The target was coatomer subunit epsilon from Trichonephila inaurata madagascariensis.

Target sequence: MANQSTPDLLFEIRNSFFIGNYQYCINEAQKLKHLRHYEFNDPNVTLEKDVFMYRAYIAQHKYGVVINDITSSSEPELQHIKMLAVYLSGNPDKKKDVVVSLENKLQNVNPDDKILPLIAGLIYYLEEV

Starting minibinder: DLIIEFKIKKYEENYREELKMAKKAIKRMTKIIKKKAKKSKDDKEKEKLQQAEQKLARLPLEWEEFFKQAYAQFKKKLEEEIARK

Predicted complex (target, then binder):
């Protein structure tokens, strides 16, 4: 499955995210973005890098970075991450609006969107605590 | 050595916590899809919804397989870093 001509560019980013070293995850993602734009043209790797990076920003409580960087033209998977940032930074009324929006998203599930269940799971967990 | 053990434990805890929460969301999504499929009068829509349900049911297995591979690679990296000292 691994491409011999393309190393696992997400290895350090993924590992640092899962051990909770969020600043290192962000730094490595920024390095990858900067160094790879000529050699790197796989949108799936770019998407996964951005998913880890923005989730790491959220873990650092840097919700403004996520909300400002992710626009309406961004990939749908990133829109879910923006929704989480809005939830966490919002007052109780805004949190309620986000949950309503999430419920609507769940009515029209795209099964290829592997990020939506992750974000939905976290928001519903946070609603219970 | 204690730092390495802590990293290995943290990796597993964080991944399994995320998977646990995501499984609950998949359960909710599956109920929604089943309800829509029962109400649908369009055979093509029903088939699409049934395929979506099957794909969602496989996600936890795919995540567990990914975890096993990623965790093994992470441990191997740590072992290699120790050996270089």

All structures and outcomes described here were predicted computationally, and none was measured.

The first step evaluated F66E, in the binder's second helix, and the predicted effect on binding was favorable. Phe66 had rested against target Arg14, whereas Glu66 only grazed target Lys114, and binder Arg28 lost its salt bridge to target Glu103. An acid may have suited these basic neighbors better than an aromatic ring did. The variant became the current lead.

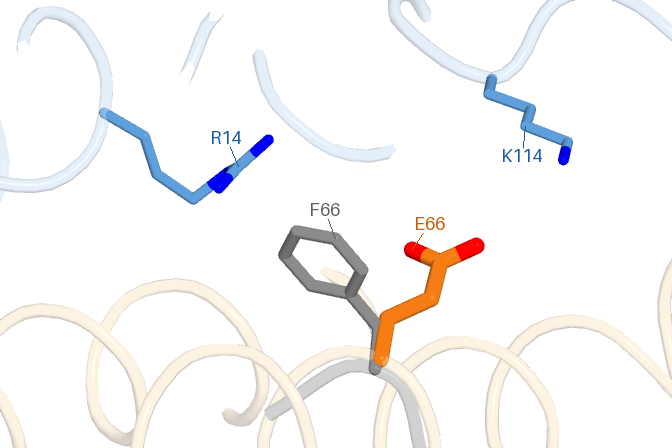
F66E beside target Arg14 and Lys114, with the old side chain in gray, the new one in orange and target residues in blue. In every panel, a dashed line is a polar contact in that particular model; some don't hold up in repeat predictions, and the text doesn't count them.

Next came Y15E/M21L/A22S in the first helix, giving a looser predicted binder than the current lead. Glu15 still met target Phe18 and Leu21 kept the methionine's partners, but Ser22 only brushed target Pro117 and Leu118, where Ala22 had packed against the leucine. Added polarity against hydrophobic surface was a plausible cause, though this step could not separate the replacements.

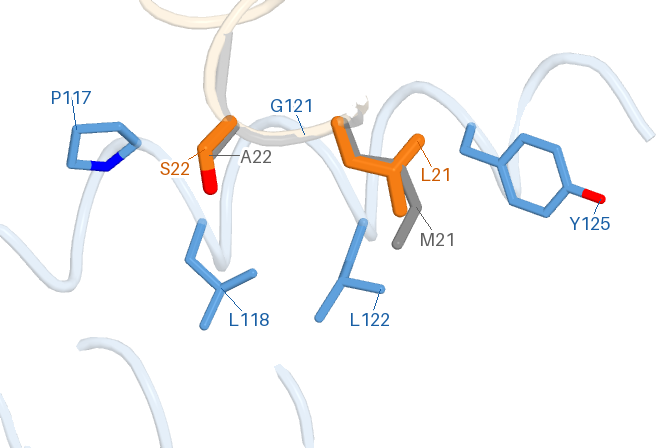
M21L and A22S with target Pro117, Leu118, Gly121, Leu122 and Tyr125.

M21L alone was predicted to keep about the same affinity and was not adopted. Leucine covered target Gly121, Leu122 and Tyr125 as methionine had, which pointed to the other two replacements for the preceding loss.

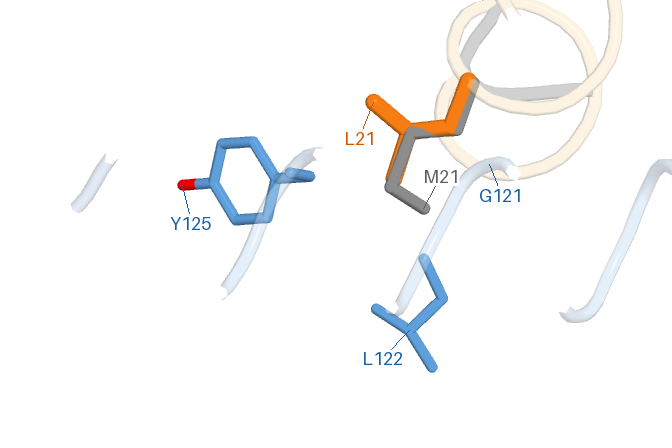
M21L with target Gly121, Leu122 and Tyr125.

For K7N/A25L/M29L, the computed call was strongly unfavorable. Asn7 stayed on target Ile19, but position 25 moved from target Pro117 and Ala120 to Gly121 and Tyr124. Leu29 kept target Leu106 while losing Val109 and Pro117. Binder Ile32 also left target Leu106 and Gln107, and binder Met21 left Gly121. The extra bulk at position 25 may have wedged the first helix out of place.

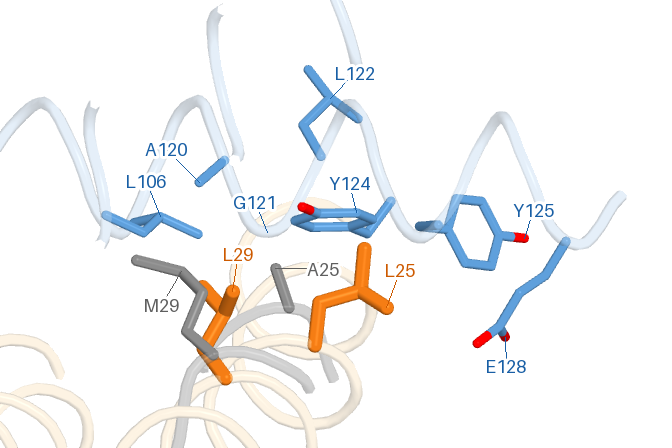
A25L and M29L in superimposed binders, near target Leu106, Ala120, Gly121 and Tyr124.

L59M, in the second helix, gave a binder modelled to be about as tight as the current lead. Methionine lay against target Lys114 as leucine had, and binder Glu62 lost its salt bridge to that lysine at no evident cost. Leu59 was retained.

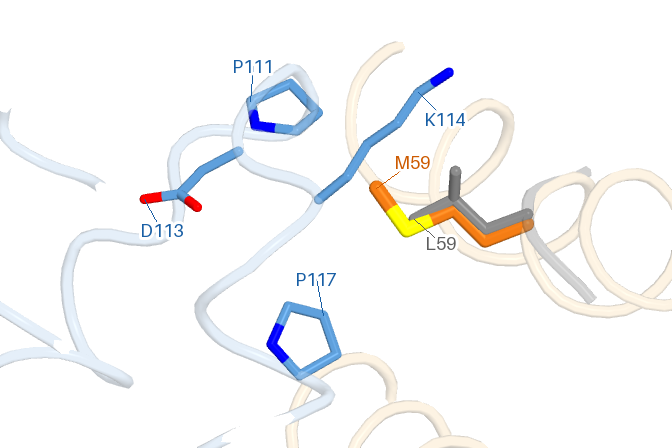
L59M with target Pro111, Asp113, Lys114 and Pro117.

The K55R variant was expected to hold its affinity, and it too was left aside. Arginine preserved both the packing against target Pro111 and the salt bridge to Asp112. Elsewhere, binder Lys77 lost its pairing with target Glu12 without an apparent penalty.

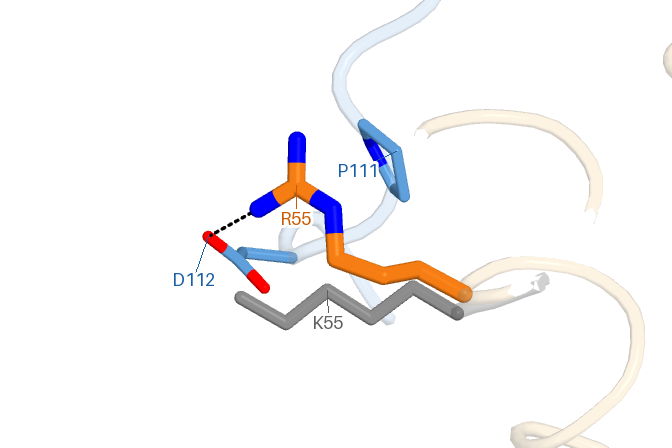
K55R with target Pro111 and Asp112.

Y11N/A70G/K77E was evaluated next, and the prediction was strongly unfavorable. Tyr11 had spanned target Asn15, Phe18 and Ile19, while Asn11 offered only a hydrogen bond to Asn15. Glu77 still touched target Phe11 but gave up the salt bridge to Glu12. Gly70 grazed target Phe11 instead of Arg14, and binder Phe74 traded target Ile19 for Phe11. Lost aromatic packing, the charge reversal and a helix-weakening glycine could all have contributed.

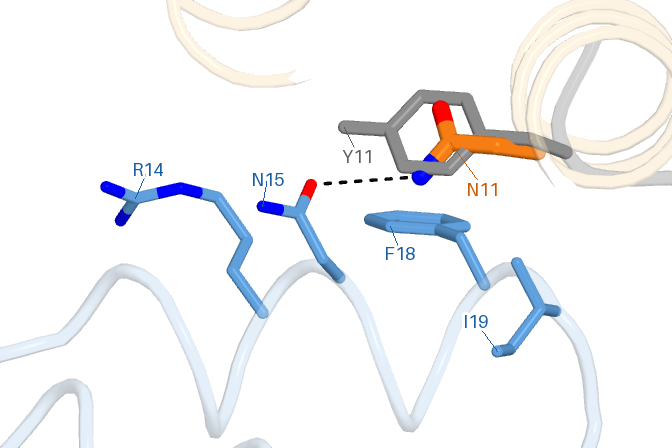
Y11N with target Arg14, Asn15, Phe18 and Ile19.

Y15E on its own produced a far looser predicted binder. Both side chains contacted target Phe18, so the likely problem was the kind of contact, a carboxylate being a poor substitute for a ring against phenylalanine. The contacts did not explain why the loss had been milder alongside M21L/A22S.

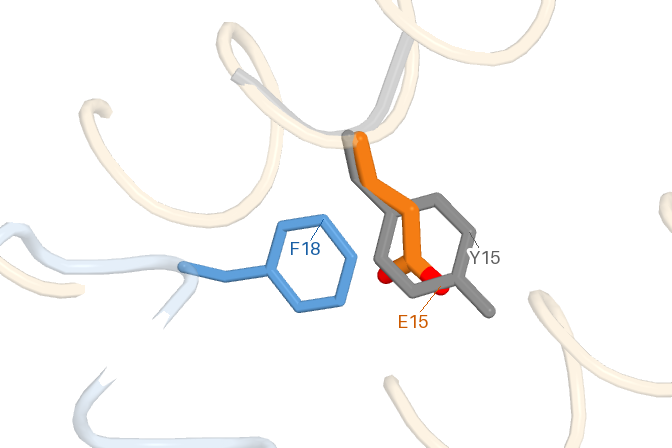
Y15E with target Phe18.

The I33V/K36I/A52S variant was predicted to lose affinity. Val33 and Ser52 remained on target Val109 and Pro111, respectively. Lys36, however, had donated a hydrogen bond to the backbone of target Gln107, which Ile36 could not do and which it scarcely reached. That bond was a reasonable suspect, although its loss was not tested alone.

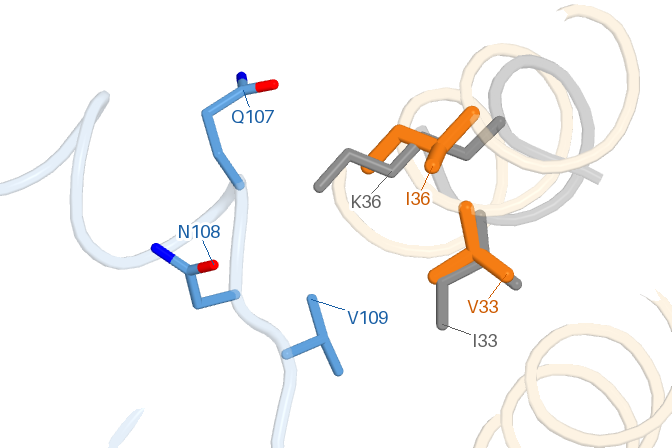
K36I and I33V with target Gln107, Asn108 and Val109.

The modelled effect of K7V/Y15L/A52E was strongly unfavorable. The three positions kept their respective target partners, Ile19, Phe18 and Pro111. Binder Tyr11 gained a hydrogen bond to target Asn15 and binder Trp63 reached Lys114, while binder Ala22 lost target Leu118 and Lys77 lost its bridge to Glu12. Removing the ring at position 15 or setting a charge against the proline may have outweighed the gains.

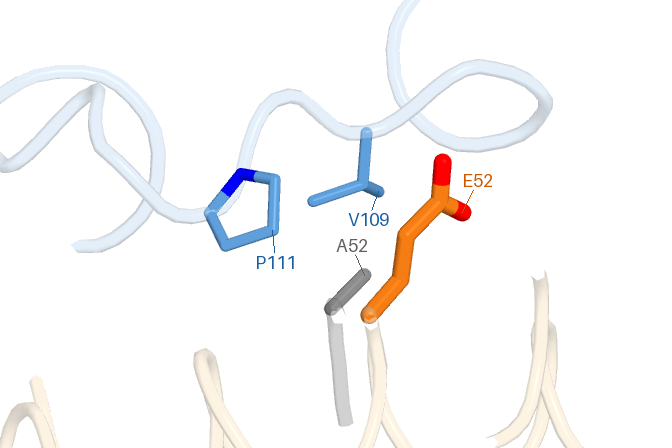
A52E with target Val109 and Pro111.

With M21D, the binder was computed to be looser than the current lead. Aspartate retained target Gly121 and Tyr125 but lost Leu122. Since leucine had been tolerated here, the patch appeared to prefer a hydrophobic side chain to a short, charged one.

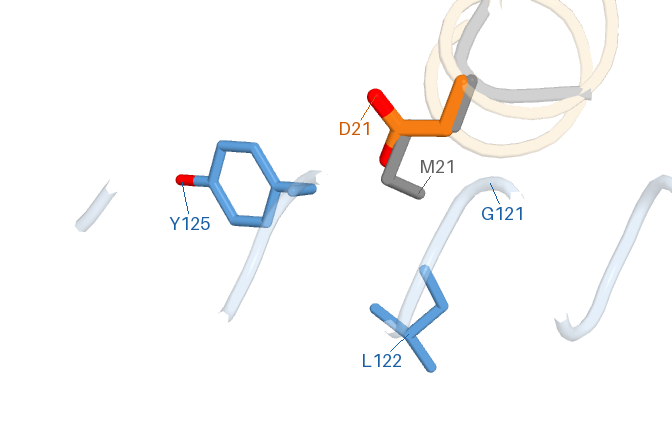
M21D with target Gly121, Leu122 and Tyr125.

The K10R/Y11M/K36L variant showed a large loss of predicted affinity. Arg10 made only glancing contact with target Ile19, Met11 kept Phe18 but not Asn15 or Ile19, and Leu36 forfeited the hydrogen bond to target Gln107. Contacts thinned toward both ends of the first helix, so no single replacement could be blamed.

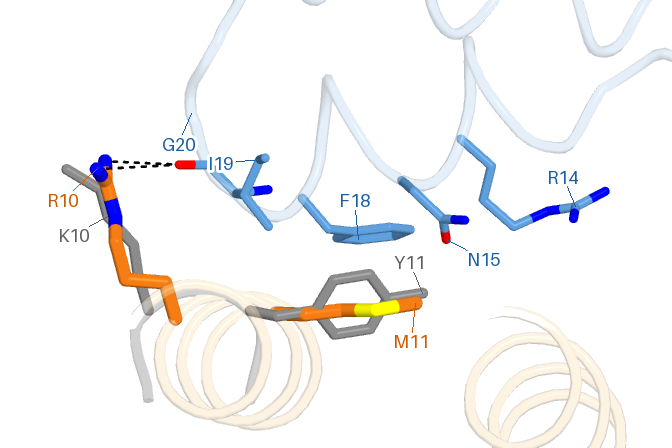
Y11M and K10R with target Asn15, Phe18 and Ile19.

E18D/A22S/Q73K was evaluated, and the computed call was favorable. Asp18 kept the glutamate's salt bridge to target Arg55 and its contact with Leu118, while position 22 shifted from target Leu118 to Pro117. Gln73 had only skimmed target Asp8 and Phe11, but Lys73 formed a salt bridge with the first and packed against the second, despite the like charge of target Arg14 nearby. The new pairing was a plausible, though unisolated, source of the gain. All three replacements joined F66E in the current lead.

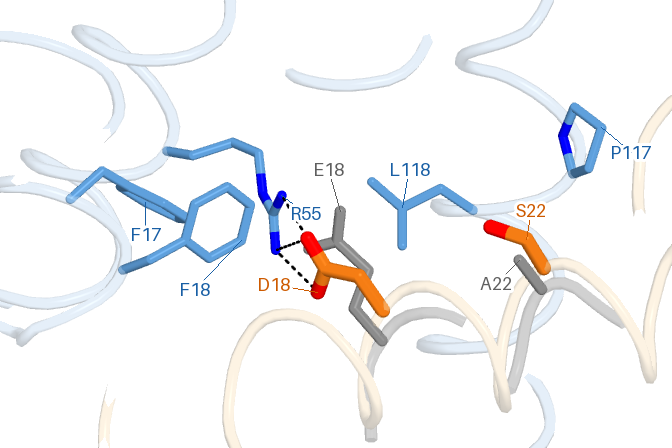
E18D and A22S with target Phe18, Arg55, Pro117 and Leu118.

Y15F/M21W/I32V yielded a looser predicted binder than this new lead. Phe15 stayed on target Phe18 and Trp21 kept the methionine's partners, but the shorter Val32 lost target Leu106 and held only Gln107. That gap, the tryptophan's bulk or the missing tyrosine hydroxyl could each have mattered.

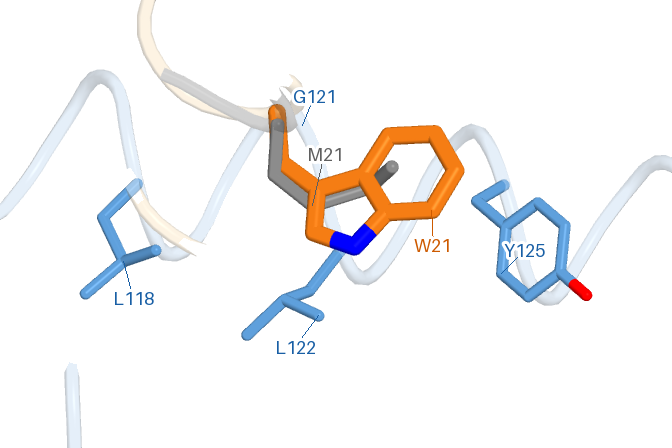
M21W with target Leu118, Gly121, Leu122 and Tyr125.

The Y11S/N14D/R28V variant was predicted to lose much of its affinity. It could not be placed reliably on the target, so its new contacts were unknown. The step removed the broad packing of binder Tyr11, the Asn14 amide that hydrogen-bonded to the backbone of target Phe18, and the Arg28 side chain that lay against target Tyr124. Together, these losses probably left too little to anchor the first helix.

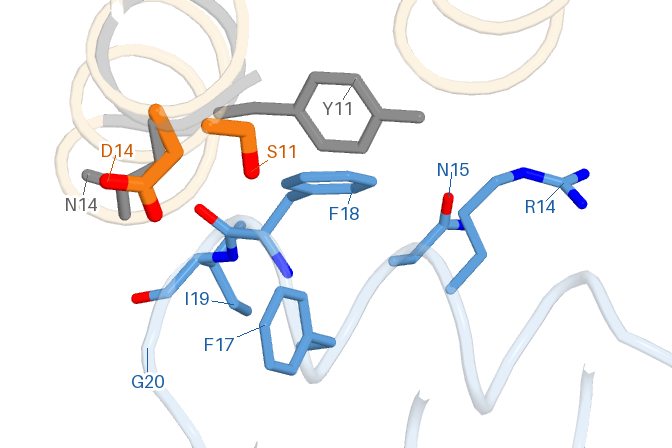
Y11S and N14D overlaid on the current lead's pose, near target Asn15, Phe18 and Ile19.

For E53I, the predicted effect was neutral. Neither side chain at this second-helix position made a lasting contact with the target, and Glu53 was kept.

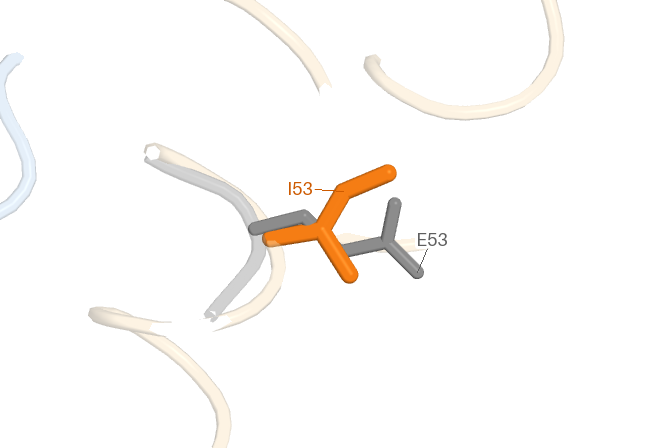
E53I, with no target residue close enough to be drawn.

The best design overall was E18D/A22S/F66E/Q73K, which was predicted to bind better than the start and had a confidently modelled interface.

Final sequence: DLIIEFKIKKYEENYREDLKMSKKAIKRMTKIIKKKAKKSKDDKEKEKLQQAEQKLARLPLEWEEEFKQAYAKFKKKLEEEIARK

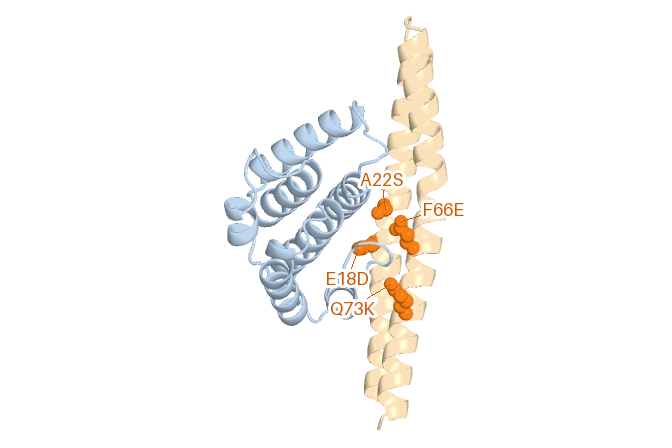
The final complex, with the target in pale blue, the binder in pale orange and side chains that differ from the start as orange spheres.

The predictions favored a binder whose first helix covered two largely hydrophobic areas of the target. Around target Phe18 and Ile19, they favored tyrosines at binder positions 11 and 15, with Asn14 supplying a hydrogen bond to the backbone. Along the target surface from Leu106 to Tyr125, they favored methionine or leucine at binder position 21, small residues at 22 and 25, and retention of Met29, Ile32 and Lys36. Of these positions, only 15 and 21 were tested singly.

Around that core, the predictions favored complementary charges: in the final model, binder Asp18 and Glu66 paired with target Arg55 and Lys114, and binder Lys55, Lys73 and Lys77 with target Asp112, Asp8 and Glu12. They argued most directly against acids at binder positions 15 and 21. On the weaker evidence of combined replacements, they also argued against removing the ring at 11, adding bulk at 25 or putting an aliphatic residue at 36.